# Mutating a minibinder against a Flavobacteriales DUF6265 protein

Our target is a DUF6265 domain-containing protein from a Flavobacteriales bacterium.

Target sequence: MSKRGFLILLPLSFWACGSPERPTATVTTDPLGKYRTLIGEWVDSTSSPHYTSYERWTAEGDTAMQGFGHVIANGDTVFIEDLRLSMVNDRVVYSARVGTQNNGNWVPFTAETTGADTLMFENSEHDFPQCITYIRDRTGTWNVRVTGTELGKDRSEEFTFRPR

Starting minibinder: MRELYRRMEELMEELEDGDLTPEEREEKLRELEDAFREFQRAYRNGDDDDPSFSFFFLRFLIKWVMGYLNRD

Modelled complex:
Amino acid sequence: MSKRGFLILLPLSFWACGSPERPTATVTTDPLGKYRTLIGEWVDSTSSPHYTSYERWTAEGDTAMQGFGHVIANGDTVFIEDLRLSMVNDRVVYSARVGTQNNGNWVPFTAETTGADTLMFENSEHDFPQCITYIRDRTGTWNVRVTGTELGKDRSEEFTFRPR
Amino acid sequence: MRELYRRMEELMEELEDGDLTPEEREEKLRELEDAFREFQRAYRNGDDDDPSFSFFFLRFLIKWVMGYLNRD
């Protein structure tokens, strides 16, 4: 009888991507559906007094969306990121590529089935984040929670994006 | 960039310890600022394509580091 009480992932297991369920139906007239609610320009000026983050999404035909993120600190752009939502093998995939890196490695996160106000993306092979969750509230704000493991430590961070 | 991150993490842990003299604290803050600038330079130059440095990780890192560097 195995008594391995390790993996008390208590703080993150409730809010992390834990659902094994995948969308089984991909035949729709709008394959991106609810993910189009990300289209727009968004700002986070409240998660820290020391910087402002921006995220912008635009449509790219019927099956993809382009995104761009950047962080401004002390009047300078300190980080940038290219983002993309697209259909890959009948699944929505959130892809991220950090800034100016020459080889352009995209990190994919596969969408998980969630409610209409929630966009959840998971990559269990990534350290941090392994899960990115955008939750839309009644004020039109995206509350973003990212979770994962970094160097063996569980981490969770939250960001608040309002319409710009 | 990974070595610079580990150096910044170590410096921030030492700053949190509270056993530093004022002079030692100032030196650690200068070292943290220097390591952070080196990290930003490596990022801008594309010197490291480690996927662990996603955009959300970088937002987290900035939040953490600037908490020490801009303390009033």
């Amino acid at each position: 009888m195995s008594k391995r009480g390790f993996l008390i992932l208590l703080p993150l297991s409730f809010w992390a991507c834990g659902s094994p369920e995948r969308p089984t139906a991909t035949v729709t007239t709008d394959p991106l559906g609810k993910y189009r609610t990300l289209i727009g320009e968004w700002v986070d000026s409240t998660s820290s007094p020391h910087y402002t983050s921006y995220e912008r999404w635009t449509a790219e035909g019927d099956t993809a969306m382009q995104g761009f993120g950047h962080v401004i600190a002390n009047g300078d752009t300190v980080f940038i990121e290219d983002l993309r939502l697209s259909m890959v093998n009948d699944r929505v995939v959130y892809s991220a590529r950090v800034g100016t890196q020459n080889n352009g490695n995209w990190v994919p996160f596969t969408a998980e089935t969630t409610g209409a106000d929630t966009l959840m993306f998971e990559n269990s092979e990534h350290d941090f984040p392994q899960c990115i969750t955008y939750i839309r509230d009644r004020t039109g704000t995206w509350n973003v929670r990212v979770t994962g493991t970094e160097l063996g430590k569980d981490r969770s961070e939250e960001f608040t994006f309002r319409p710009r | 960039m990974r070595e610079l991150y580990r150096r910044m993490e170590e410096l921030m842990e030492e700053l949190e310890d509270g056993d530093l003299t004022p002079e030692e604290r100032e030196e650690k803050l200068r070292e943290l600022e220097d390591a952070f600038r080196e990290f930003q330079r490596a990022y801008r130059n594309g010197d490291d394509d480690d996927p662990s440095f996603s955009f959300f990780f970088l937002r987290f890192l900035i939040k953490w580091v600037m908490g020490y560097l801009n303390r009033d």

Every structure here, and every verdict on whether binding rises, falls or holds, is computed rather than measured.

## F57N

We begin in the binder's third helix, where F57 rests against the target's F128. With F57N applied, binding is presumably maintained. Asparagine still touches F128 and adds a hydrogen bond to its backbone, which may make up for the lost ring. The starting sequence remains our working design.

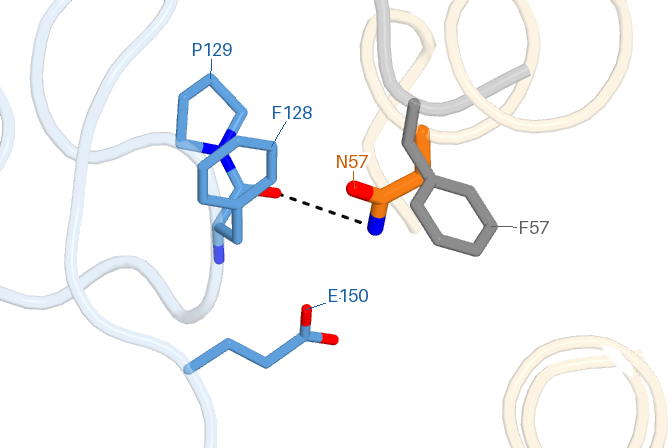
F57N beside target F128, P129 and E150, with the old side chain gray, the new one orange and target residues blue. Throughout, dashed lines are the polar contacts of just the one model drawn; the description keeps to bonds found in a majority of the models.

## Y43Q/N45H/R59A

Binder Y43, in the second helix, lies against target F79, V98 and G99 and hydrogen-bonds to the backbone of I80. Binder N45 grazes target T100, while R59 forms a salt bridge with target E55 and leans on F159 and F161.

For this variant, predicted affinity falls, and no reliable bound arrangement emerges. Removing an aromatic ring and a salt bridge together is a plausible cause, but we cannot separate the mutations. We keep none.

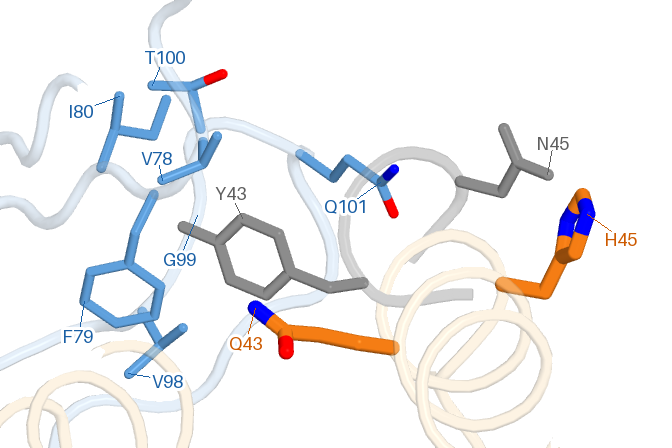
Y43Q and N45H, with target residues including F79, I80, V98 and T100.

## F39M/Y43F/G46P

Binder F39 shares the target's F79 with Y43, and the loop residue G46 brushes target T100. Provided these mutations are present, the binder's hold is predicted to loosen, and its placement is again uncertain. Y43F removes the hydroxyl suited to bonding with target I80, methionine replaces a flat ring, and proline restricts the loop. Any of these could matter, and we drop them all.

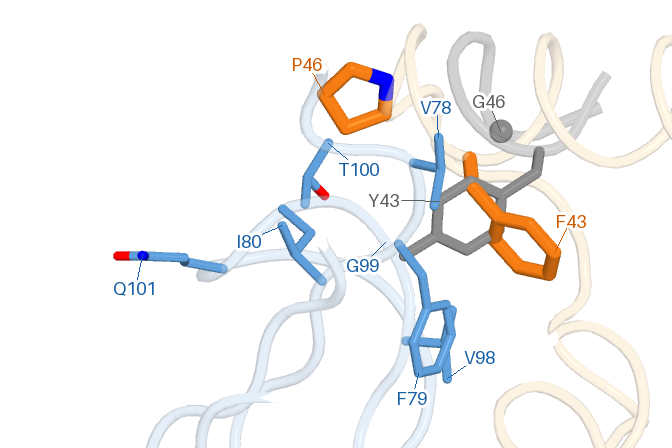
Y43F and G46P, with target residues including F79, I80, G99 and T100.

## E9N/F60I

In the binder's first helix, E9 makes a salt bridge with target R155. In the third, F60 lies against target R155 and E157. Given E9N/F60I, the variant is expected to surpass the working design in binding.

N9 gives up the salt bridge, but I60 reaches target F128, P129, V146 and F159 while still touching E157. A branched hydrocarbon probably suits that greasy patch, although neither mutation is tested alone. We carry both forward.

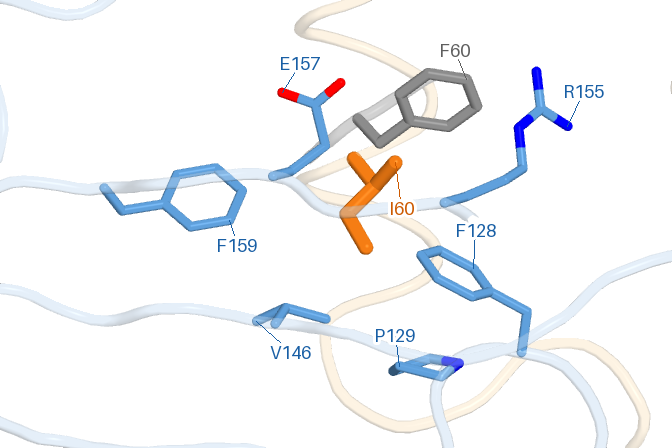
F60I among target F128, P129, V146, R155, E157 and F159.

## Y43E/D49H/L58V

Binder Y43 and L58 both cover target F79 and V98, while D49 now has no stable partner. With Y43E/D49H/L58V applied, binding is presumably reduced, and the model cannot place the binder with confidence. A charge at 43 and a shorter side chain at 58 may both serve this hydrophobic surface poorly. The working design stands.

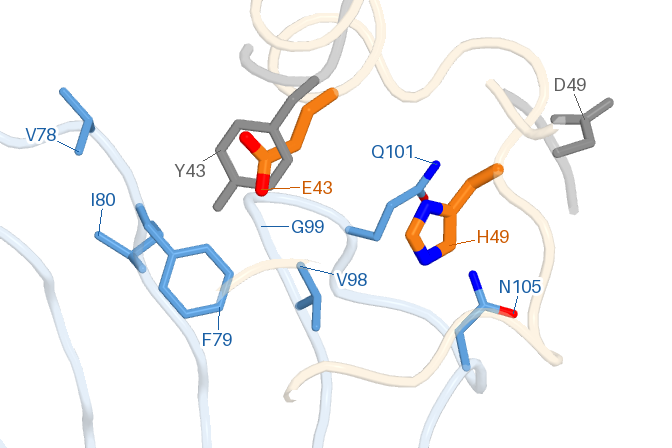
Y43E and D49H, with target residues including F79, I80, V98 and N105.

## N9I

Binder N9 only just reaches target R155. For the N9I variant, predicted affinity stays about level. Isoleucine finds target L151, but this hydrophobic contact apparently adds little, so we retain asparagine.

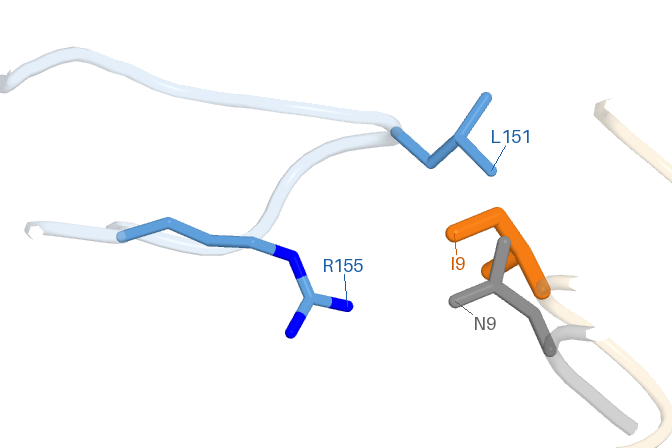
N9I near target L151 and R155.

## S54T/F56Y/W64K

Binder S54, in the loop before the third helix, touches target V98 and V107. Binder F56 sits among target I132, Y134, V144, V146 and F159, and W64 contacts target R155 and hydrogen-bonds to E157. Provided S54T/F56Y/W64K is present, the modelled hold tightens.

T54 keeps the same neighbors. Y56 stays in the hydrophobic pocket, reaches target F161 and hydrogen-bonds to target E55. That bond may outweigh placing K64 near the like charge of target R155, though the credit belongs to the set. All three enter the working design.

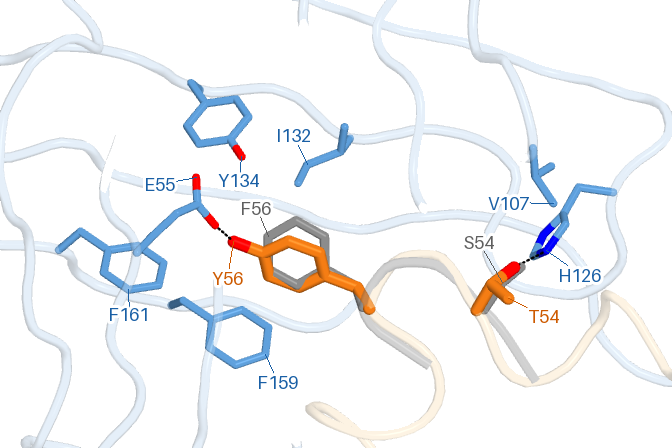
F56Y and S54T, with target residues including E55, V107, I132, F159 and F161.

## Q40L

Binder Q40, in the second helix, skims target V78. Given Q40L, the variant is expected to roughly equal the working design in binding. Leucine settles against the valine, but the contact seems too peripheral to matter. We leave it out.

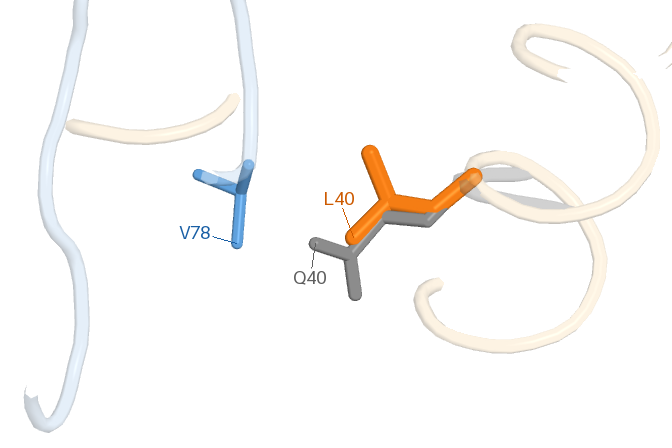
Q40L beside target V78.

## N70Y

Near the binder's C-terminus, N70 touches target H50. With N70Y applied, binding is presumably maintained. Tyrosine keeps that contact and hydrogen-bonds to target N74, yet a bond at this edge may merely replace one to water. N70 stays.

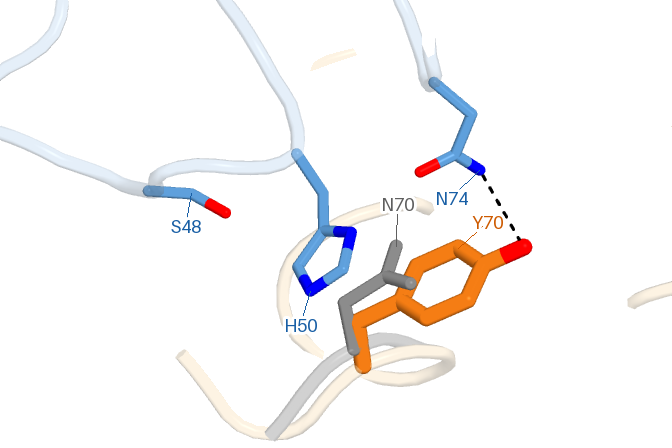
N70Y with target S48, H50 and N74.

## M1W/K64D

Binder M1 lies against target Q101, and K64 is close to the positive target R155. For the M1W/K64D variant, predicted affinity falls.

D64 does form a salt bridge with R155. However, W1 leaves Q101 and scarcely reaches target V98, binder I60 loses target V146, and binder K63 loses a hydrogen bond to the backbone of target E158. These losses may outweigh the new charge pair. We discard both mutations.

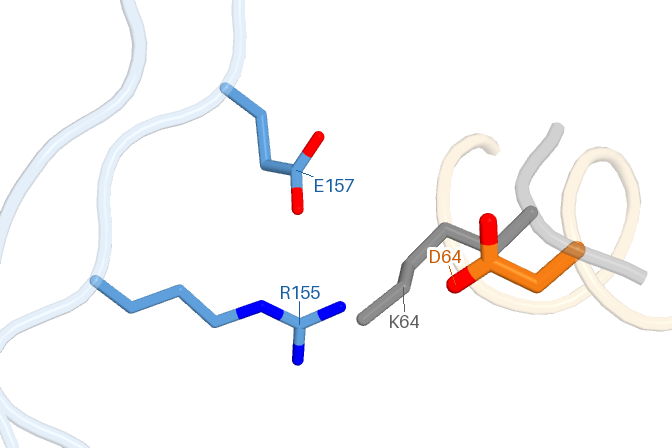
K64D near target R155 and E157.

## F55L/K63G

Both positions are in the binder's third helix. F55 contacts target Y94, A96, F109, P129 and I132, while K63 lies along target S47, Y51 and F159 and bonds to the backbone of E158. Provided F55L/K63G is present, the hold is predicted to tighten.

The binder shifts on the target. L55 now lies against target G69, H70, V71, F79 and E81, keeping the backbone hydrogen bond to E81, and G63 hardly touches anything. Binder F39 regains target F79, and T54 meets target F109. Smaller side chains perhaps let the helix seat better, and we adopt the pair.

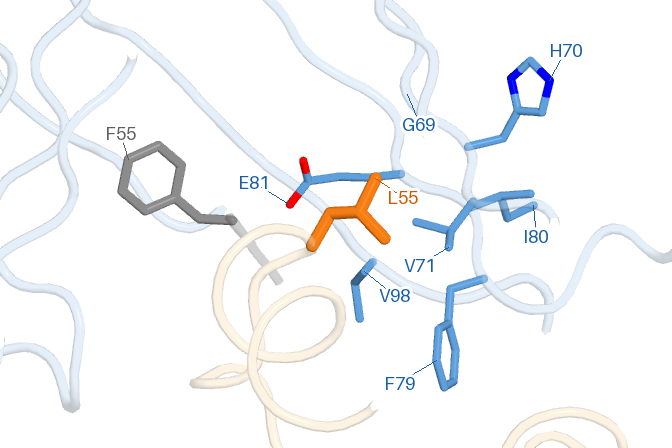
F55L, with the old binder laid onto the new pose, among target residues including G69, V71, F79 and E81.

## D48F

Binder D48, in the loop between the second and third helices, makes only glancing contact with target N102. Given D48F, the variant is expected to bind more strongly than the working design.

The ring lies against target V98 and N103, probably covering surface that a charged aspartate could not bury comfortably. Elsewhere, binder R59 regains its salt bridge with target E55. This mutation acts alone, so it earns the credit, and we keep it.

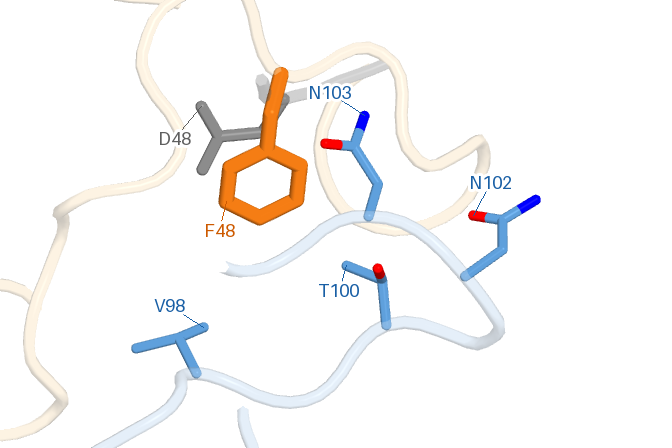
D48F with target V98, T100, N102 and N103.

## N9Y/T54Y

Binder N9 now has no lasting target contact, and T54 rests on target F109. With N9Y/T54Y applied, binding is presumably much reduced.

Y9 hydrogen-bonds to target R155, but Y54 touches target V107 in place of F109. Binder L55 loses target G69 and V71, and binder F39 loses target F79. A bulky ring at 54 may pry the neighboring helix from its seat, though we cannot exclude an effect of Y9. Neither is kept.

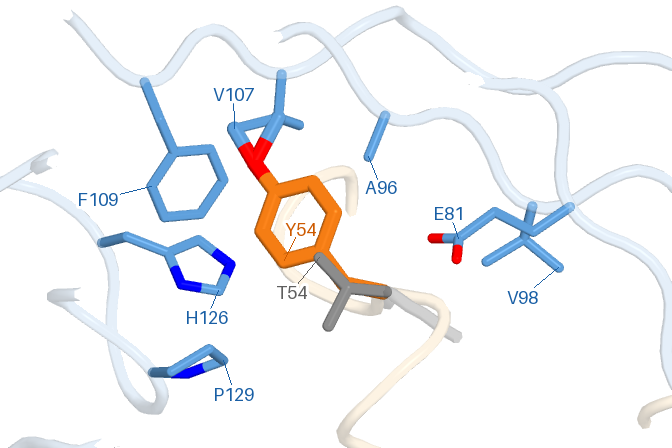
T54Y, with target residues including V98, V107, F109 and H126.

## R6Y

Binder R6, in the first helix, has no consistent partner on the target. For the R6Y variant, predicted affinity rises.

Tyrosine only brushes target L151, which hardly explains the gain. The effect may be indirect, through the binder's loop: F48 reaches target G104, D50 hydrogen-bonds to target N105, and P51 meets target H126. R6Y joins the working design.

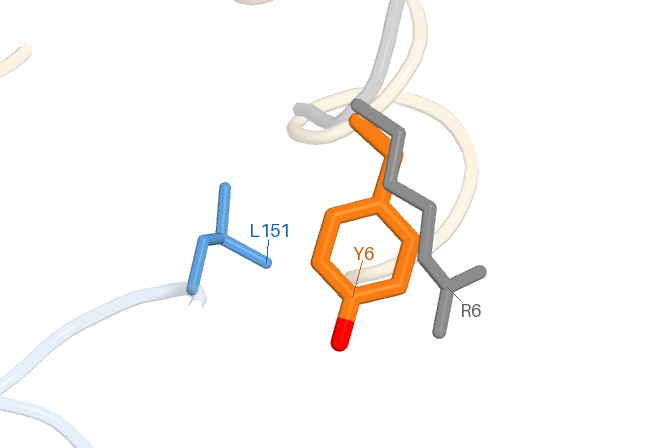
R6Y near target L151.

## V65A

Binder V65, in the third helix, makes no steady contact with the target. Provided V65A is present, the modelled hold loosens sharply.

Alanine makes no steady contact either, yet binder F48 loses target N103 and G104, and binder D50 loses its bond to target N105. Valine may support the binder's own fold and so position the loop, but the contacts alone cannot show that. We keep V65.

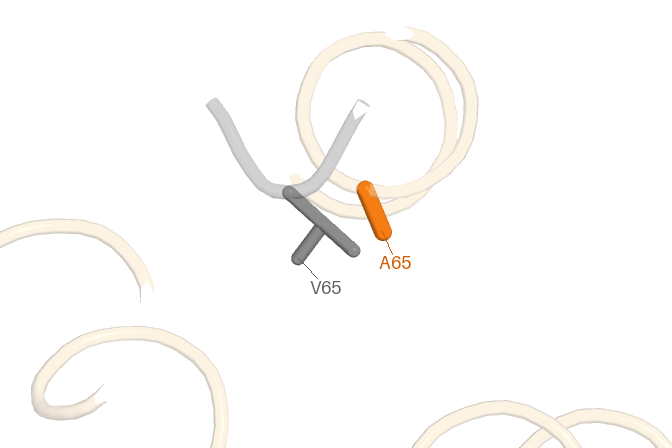
V65A, with no target residue close enough to be drawn.

## Y43F/F53V/I60D

Binder Y43 touches target F79 and G99 and bonds to the backbone of I80. Binder F53 grazes target V98, and I60 contacts target F128, E157 and F159. Given Y43F/F53V/I60D, the variant is expected to fall short of the working design in binding.

F43 keeps its packing but loses the hydrogen bond, and V53 touches target V98. D60 pairs with target R155, but abandons F128 and F159 and sits near the negative E157. The lost bond and the misplaced charge are both plausible causes, so we cannot single one out. We keep none of these.

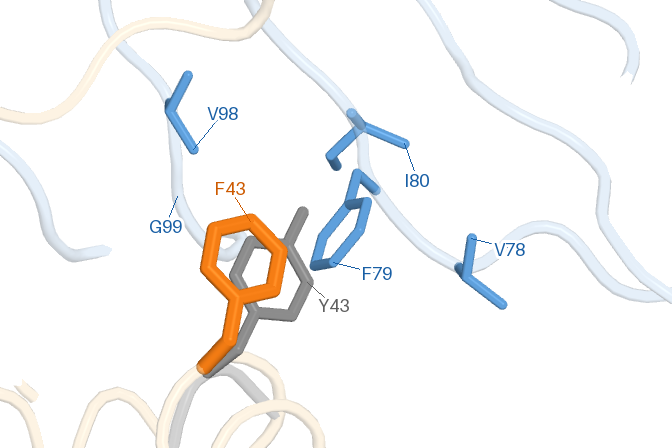
Y43F with target V78, F79, I80, V98 and G99.

## What the predictions favor

The best design carries R6Y/E9N/D48F/S54T/F55L/F56Y/F60I/K63G/W64K. It is predicted to bind far better than the start, with a confidently modelled interface.

Final sequence: MRELYYRMNELMEELEDGDLTPEEREEKLRELEDAFREFQRAYRNGDFDDPSFTLYFLRILIGKVMGYLNRD

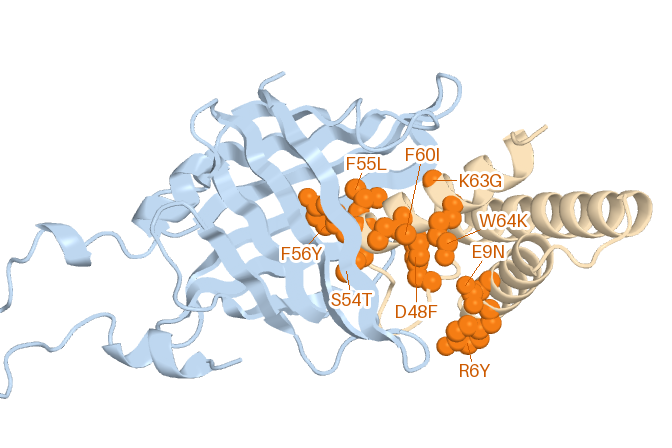
The final complex, with the target pale blue, the binder pale orange and side chains that differ from the start as orange spheres.

The predictions favor a third helix that lays hydrophobic side chains across the target's strands. Binder L55, L58 and I62 gather around target F79, and I60 covers target F128 and F159. Polar partners sit within this surface: binder Y56 fills the pocket by target I132 and V146 while bonding to E55 and Y134, and binder R59 also pairs with E55.

From the second helix, the models favor F39 and Y43 against target F79, with the tyrosine bonding to the I80 backbone. Every variant that replaces Y43 is predicted to bind worse, though always alongside other mutations. The binder's loop does well with an aromatic ring at 48, by target V98 and N103, and a small residue at 54. Glycine at 63 accompanies the shifted pose, while Y6 and V65 seem to help indirectly.

Extra contacts from binder positions 9, 40 and 70 bring little predicted benefit. The models argue against shrinking V65 and, less directly, against bulk at 54 or aspartate at 60 or 64, even when it gains a salt bridge with target R155.